The target was a helix-turn-helix DNA binding domain protein from an unclassified Julieunavirus.

Target sequence: MASTSGASAQHPSTLALLDHLKRDDVTEASPELEWAVVRSVSYTGQEVADRLPNGGPELTAGLRKLLEAQDCFLRAAREHRRLAERPAVGEA

Starting minibinder: GLLALGRRLADDFLRRNEGRIIAAIRAAGGDSRATRSLLLDFWFAFYRLVRRVIARQDRRIRREFRRNPLPFEDELSRYMRRRFREIVAAARAA

This is the structural model for those sequences.
């Protein structure tokens, strides 16, 4: 029986990108919105990679673009939190 | 309702996988990065299960999920993080 071809055969670059999507800069102390971004985007990356076990260079390129998008989403989440922390008008 | 189903699935998942989770946490050796990566890996496996279960539920539950899945996912993720922290604490105390 030939060994199974599947997710375990992913290119090292793809595996590295999936790990990068888990981030080092979002921790237990990070706001919930930032955690939600990391969780959602890393889940999407993993799901696509699992469905494309022989995805080759296009999968790697797609994951790199996803990581770039995640960077933008995290900046947006940080901006959203900063705006939400402004004192409420007429309440304070 | 949908959230109650999700929490029951979370409790069942954690119960069935407790030994594996504890072993993985101990293998991480207290490294916070490795522990966070484990949380995400277990979340991936769990949430796949949740979505598969929801897909087989009646039309009312499926429609509730499709209408606005983000509050459900966020609340369930928060629940799982709390339960995971409890397991981490228990694993390190032993």
């Amino acid at each position: 029986m030939a060994s199974t071809s599947g997710a375990s055969a992913q290119h090292p670059s793809t595996l590295a990108l999936l790990d990068h999507l888990k981030r080092d800069d979002v921790t237990e102390a990070s706001p919930e919105l930032e955690w939600a971004v990391v969780r959602s985007v890393s889940y999407t990356g993993q799901e696509v990679a699992d469905r494309l076990p022989n995805g080759g260079p296009e999968l790697t390129a797609g994951l790199r673009k996803l990581l770039e998008a995640q960077d933008c989403f995290l900046r947006a989440a940080r901006e959203h939190r900063r705006l939400a922390e402004r004192p409420a008008v007429g309440e304070a | 309702g949908l959230l109650a189903l999700g929490r029951r699935l979370a409790d069942d998942f954690l119960r069935r996988n407790e030994g594996r989770i504890i072993a993985a946490i101990r293998a991480a050796g207290g490294d916070s990065r490795a522990t966070r990566s484990l949380l995400l890996d277990f979340w991936f496996a769990f949430y796949r299960l949740v979505r598969r279960v929801i897909a087989r539920q009646d039309r009312r539950i499926r429609r509730e999920f499709r209408r606005n899945p983000l509050p459900f996912e966020d609340e369930l993720s928060r629940y799982m993080r709390r339960r995971f922290r409890e397991i981490v604490a228990a694993a390190r105390a032993a």

Every structure and binding effect that follows was predicted by computation, and none was measured.

## Variant 1

Let's begin with p.Arg36Ile and p.Arg48Lys in the binder's helix 2, plus p.Arg81Phe in helix 4. Together they were predicted to be severely damaging. Arg36 had hydrogen-bonded to the backbone of target Arg23 and Val26, and the three arginines had formed salt bridges with target Asp24, Glu32, Glu47 and Asp50. Isoleucine and phenylalanine offered no such polar chemistry, a plausible cost, but the variant could not be placed reliably. The starting sequence remained the working design.

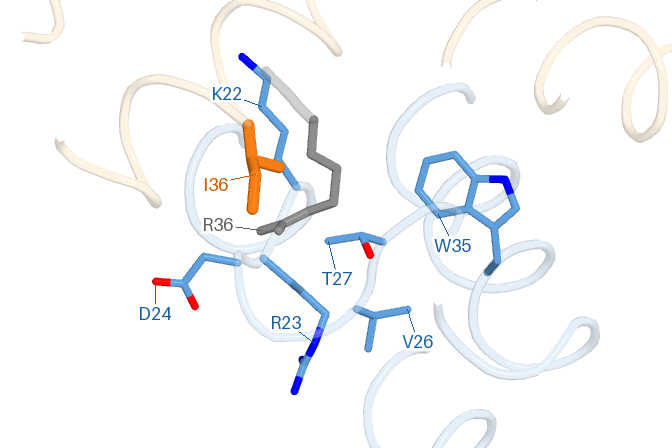
The p.Arg36Ile site, with the old side chain gray, the new one orange, and target residues including Arg23, Asp24 and Val26 blue. Each close-up shows one of several predicted models, with close polar atoms joined by dashes; a bond that most other predictions lack is treated as absent in the text.

## Variant 2

Next came p.Arg33Glu and p.Ser77Tyr, which gave a poorer predicted binder. Arg33 had paired with target Asp19 and Asp24, while Ser77 had hydrogen-bonded to target Arg39. No trustworthy arrangement emerged, so repulsion from the glutamate and crowding by the tyrosine were only possibilities.

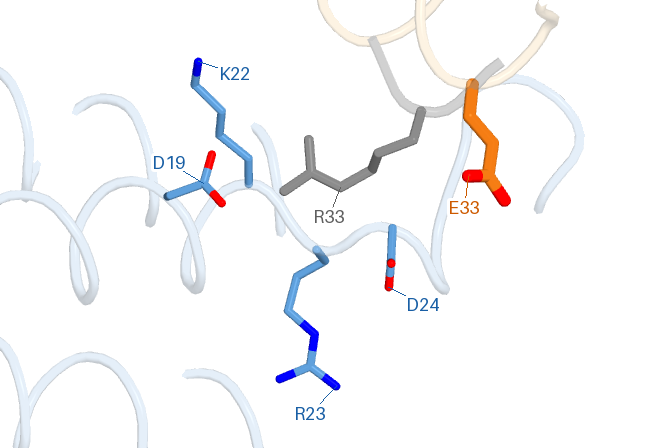
The p.Arg33Glu site beside target Asp19 and Asp24.

## Variant 3

The pair p.Arg48Gln and p.Arg81Phe was inferior by the score. It removed the charges facing target Glu47, Asp50 and Glu32, and the modelled complex became uncertain. Phenylalanine at binder position 81 had now appeared in two setbacks, though never alone.

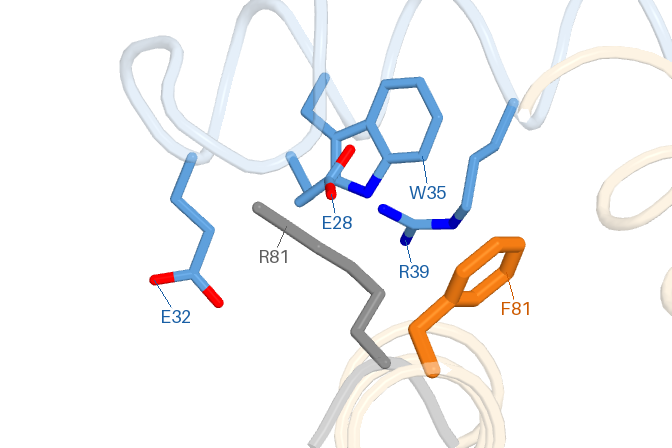
The p.Arg81Phe site near target Glu32 and Trp35.

## Variant 4

Three helix 2 substitutions, p.Phe44Tyr, p.Tyr47Asp and p.Arg48Ser, were predicted to be tolerated. Tyr44 kept the packing against target Tyr43 and Gln46, though not Ser42. Asp47 only grazed target Tyr43, and Ser48 gave up the salt bridges. Those bridges were apparently dispensable in this combination, but without a gain the variant was set aside.

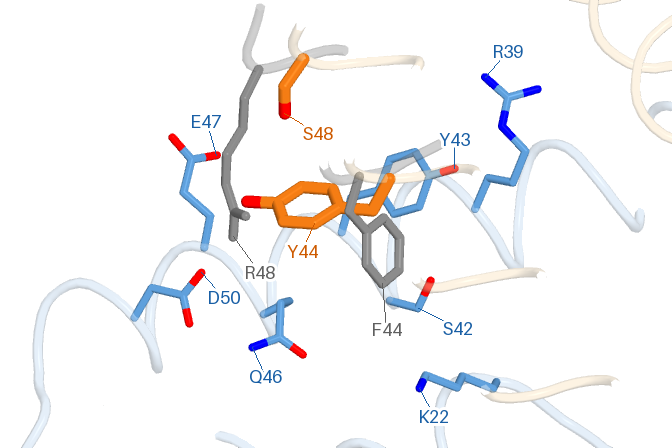
The p.Phe44Tyr and p.Arg48Ser sites with target Tyr43, Gln46, Glu47 and Asp50.

## Variant 5

Then came p.Arg36Asn, p.Phe44His and p.Arg66Glu, a combination that was superior by the score. Asn36 lost the salt bridge to target Asp24 but hydrogen-bonded to the backbone of target Lys22 and Val26 and rested against Thr27. His44 kept a ring against target Ser42 and Tyr43 while adding hydrogen bonds to both. Position 66, in helix 3, had no stable contact before or after. The new hydrogen bonds may have helped, although no substitution was isolated. All three entered the working design.

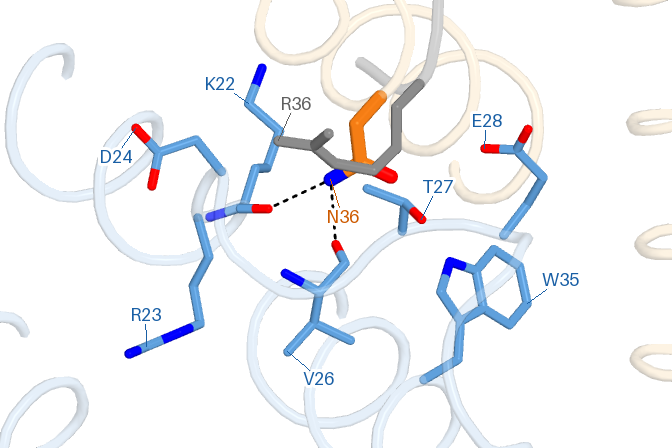
The p.Arg36Asn site among target Lys22, Asp24, Val26 and Thr27.

## Variant 6

In helix 4, p.Glu73Lys and p.Arg81Gln left predicted binding about level and were not kept. Lys73 lost the salt bridge to target Arg39. Gln81 preserved arginine's hydrogen bonds to the backbone of target Glu28 and Ser30, along with its packing against Trp35. That suggested position 81 could manage without a charge if it still donated hydrogen bonds.

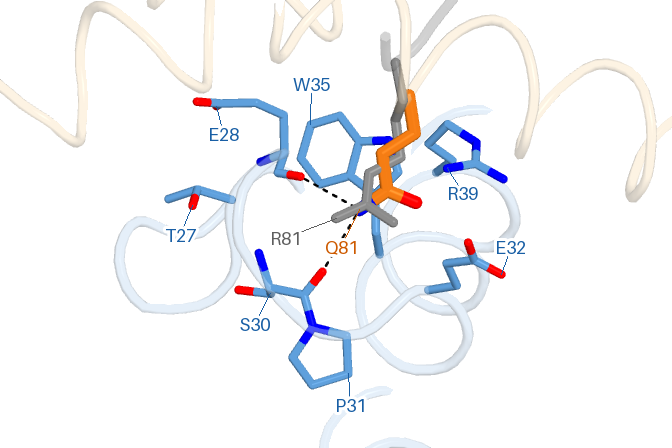
The p.Arg81Gln site with target Glu28, Ser30, Glu32 and Trp35.

## Variant 7

Back in helix 2, p.Leu39Gln, p.Trp43Arg and p.Arg51Ser produced a far poorer predicted binder. Leu39 had lain against target Glu28, Trp43 against target Arg39, and Arg51 had just brushed target Tyr43. Replacing a broad ring with a positive charge beside an arginine was a likely liability, but the geometry was too uncertain to confirm it.

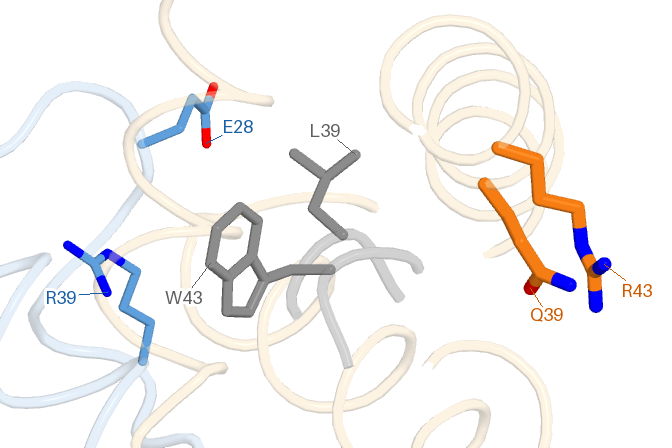
The p.Trp43Arg and p.Leu39Gln sites, overlaid on the earlier design's pose, with target Glu28 and Arg39.

## Variant 8

The substitutions p.Leu40Trp and p.Ser77Glu were predicted to be damaging. Leu40 had nestled among target Lys22, Trp35 and Arg39, and Ser77 had hydrogen-bonded to that same arginine. Either replacement might have fitted awkwardly, but no dependable complex was available to tell us.

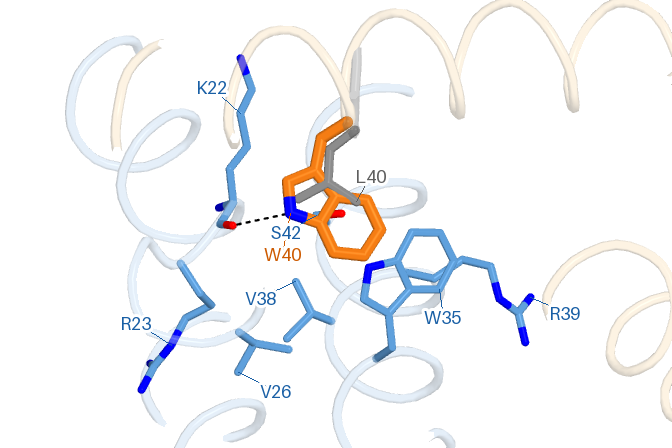
The p.Leu40Trp site among target Lys22, Trp35 and Arg39.

## Variant 9

What about p.Asp74Asn with p.Arg85Lys? This helix 4 pair was inferior by the score. Asn74 reduced a salt bridge with target Arg39 to a hydrogen bond. Lys85 scarcely reached target Glu28, where arginine had packed and bonded to the backbone. Both chemically modest changes thus thinned a contact, and either could have mattered.

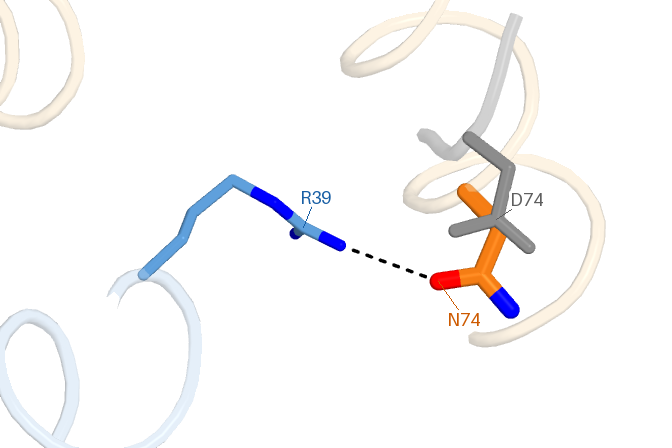
The p.Asp74Asn site beside target Arg39.

## Variant 10

With p.Leu39Tyr and p.Glu73Asp, predicted binding was essentially unchanged. Position 39 switched its packing from target Glu28 to Trp35, while the shorter Asp73 lost the salt bridge to target Arg39. Binder Arg81 regained a bridge to target Glu32, perhaps compensating. The working design stayed as it was.

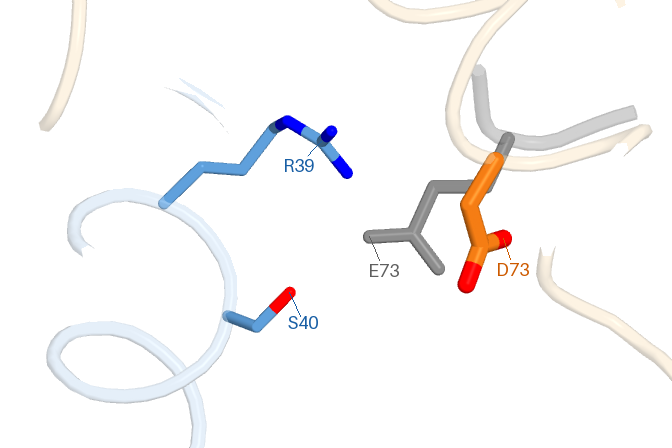
The p.Glu73Asp site with target Arg39 and Ser40.

## Variant 11

Combining p.Arg33Ser, p.Leu39Met and p.Arg48Ile made a poorer predicted binder. The new residues packed against target Asp24, Trp35 and Tyr43, respectively, but both arginines' salt bridges disappeared. Since losing Arg48 had been tolerated in variant 4, binder position 33 was a reasonable suspect, though an unproven one.

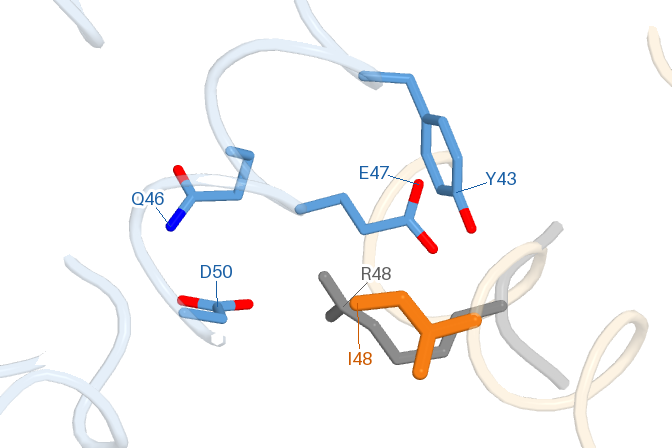
The p.Arg48Ile site near target Tyr43, Glu47 and Asp50.

## Variant 12

The pair p.Glu73Ile and p.Val88Asn was predicted to be tolerated, but was not carried forward. Ile73 gave up the bridge to target Arg39, and Asn88 lost a marginal contact with target Glu28. Once again Glu73 looked replaceable, possibly because binder Asp74 still paired with that arginine.

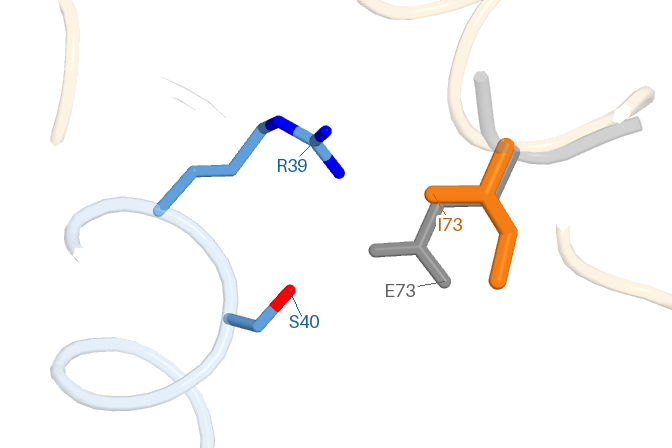
The p.Glu73Ile site beside target Arg39 and Ser40.

## Variant 13

Next were p.Ala24Arg in helix 1 and p.Ser37Lys in helix 2, predicted to be strongly advantageous. Ser37 had hydrogen-bonded to target Lys22. The longer Lys37 packed against target Asp19 and Lys22 and formed salt bridges with Asp19 and Asp24. Nearby, binder Asn36 traded its hydrogen bond to target Lys22 for bonds to Glu28 and Trp35. Binder position 24 made no lasting contact in either form, so matching the acidic patch was the likelier explanation, although the lysine was not tested alone. Both substitutions joined the working design.

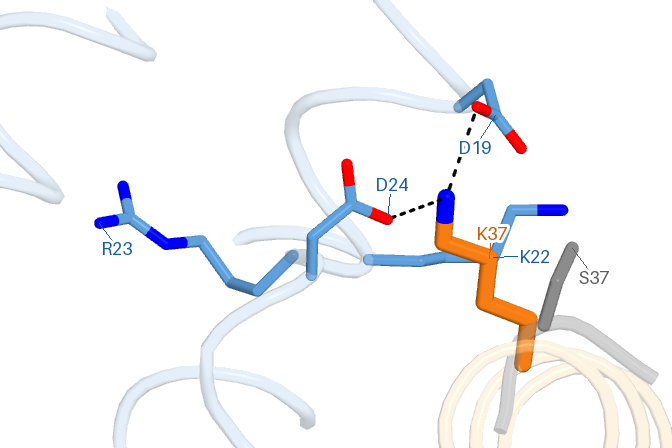
The p.Ser37Lys site with target Asp19, Lys22 and Asp24.

## Variant 14

The variant carrying p.Leu40Tyr and p.Glu73Leu was comparable by the score and was not adopted. Tyr40 kept leucine's packing partners, reached target Val38, and hydrogen-bonded to target Trp35 and the Val26 backbone. Leu73 lost the bridge to target Arg39. Notice that position 40 accommodated a larger ring, yet the extra contacts brought no net predicted gain.

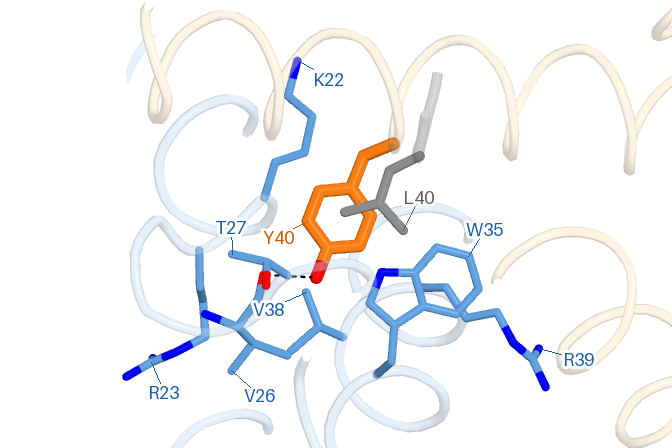
The p.Leu40Tyr site among target Val26, Trp35, Val38 and Arg39.

## Variant 15

Together, p.Asn36Tyr and p.Lys37Glu were far inferior by the score. Tyr36 lay against target Val26, Thr27 and Trp35 without asparagine's hydrogen bonds. Glu37 replaced lysine's salt bridges with a negative charge close to target Asp19. Repulsion and lost hydrogen bonding probably contributed, in unknown shares.

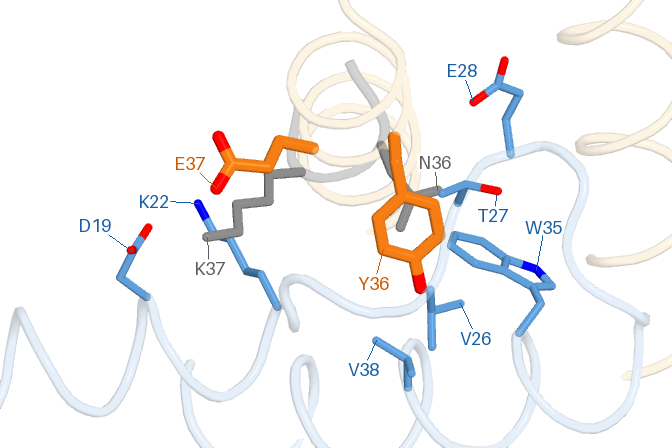
The p.Asn36Tyr and p.Lys37Glu sites with target Asp19, Val26, Thr27 and Trp35.

## Variant 16

The set p.Leu38Val, p.Tyr47Glu and p.Arg59Glu was predicted to be highly damaging. Glu47 still packed against target Tyr43, and binder positions 38 and 59 had no persistent target contact before or after. Elsewhere, binder Glu73 and Asp74 both lost their bridges to target Arg39. That loss may have mattered, but the contacts at the substituted sites did not explain it.

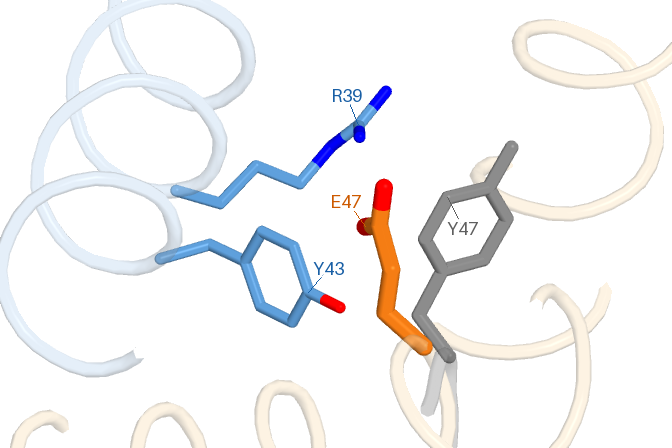
The p.Tyr47Glu site near target Arg39 and Tyr43.

## The resulting design

The best design overall was variant 13, a far better predicted binder than the start, with a confidently modelled interface. It carried p.Ala24Arg, p.Arg36Asn, p.Ser37Lys, p.Phe44His and p.Arg66Glu.

Final sequence: GLLALGRRLADDFLRRNEGRIIARIRAAGGDSRATNKLLLDFWHAFYRLVRRVIARQDRRIRREFERNPLPFEDELSRYMRRRFREIVAAARAA

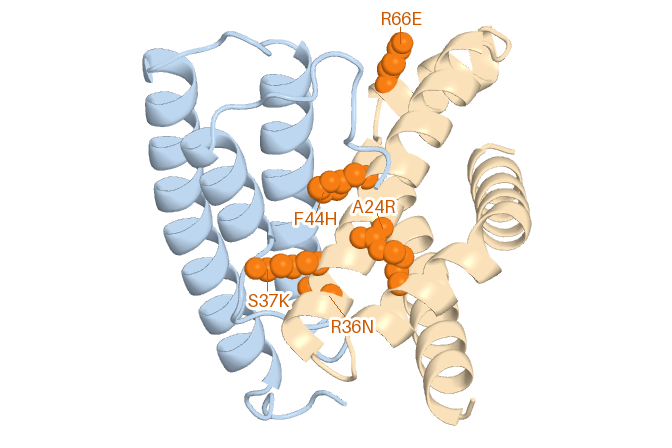
The whole final complex, with the target pale blue, the binder pale orange and side chains that differ from the start as orange spheres.

So what did this target want? Along binder helix 2, the predictions favored positive residues at 33 and 37, facing target Asp19 and Asp24. They favored a compact hydrogen-bonding residue at 36 for the target's loop backbone, and a polar ring at 44 for target Ser42 and Tyr43. Between these, binder Trp43 and leucine or tyrosine at 40 supplied packing around target Trp35 and Arg39.

On helix 4, the predictions favored keeping Asp74 and Ser77 beside target Arg39, with a hydrogen-bond donor at 81, while position 73 accepted varied chemistry. Because substitutions always came in groups, the warnings were tentative: the predictions argued against acids at binder positions 33 or 37, bulky hydrophobic or aromatic residues at 36 or 81, a positive charge at 43, and leaving target Arg39 without an acidic partner.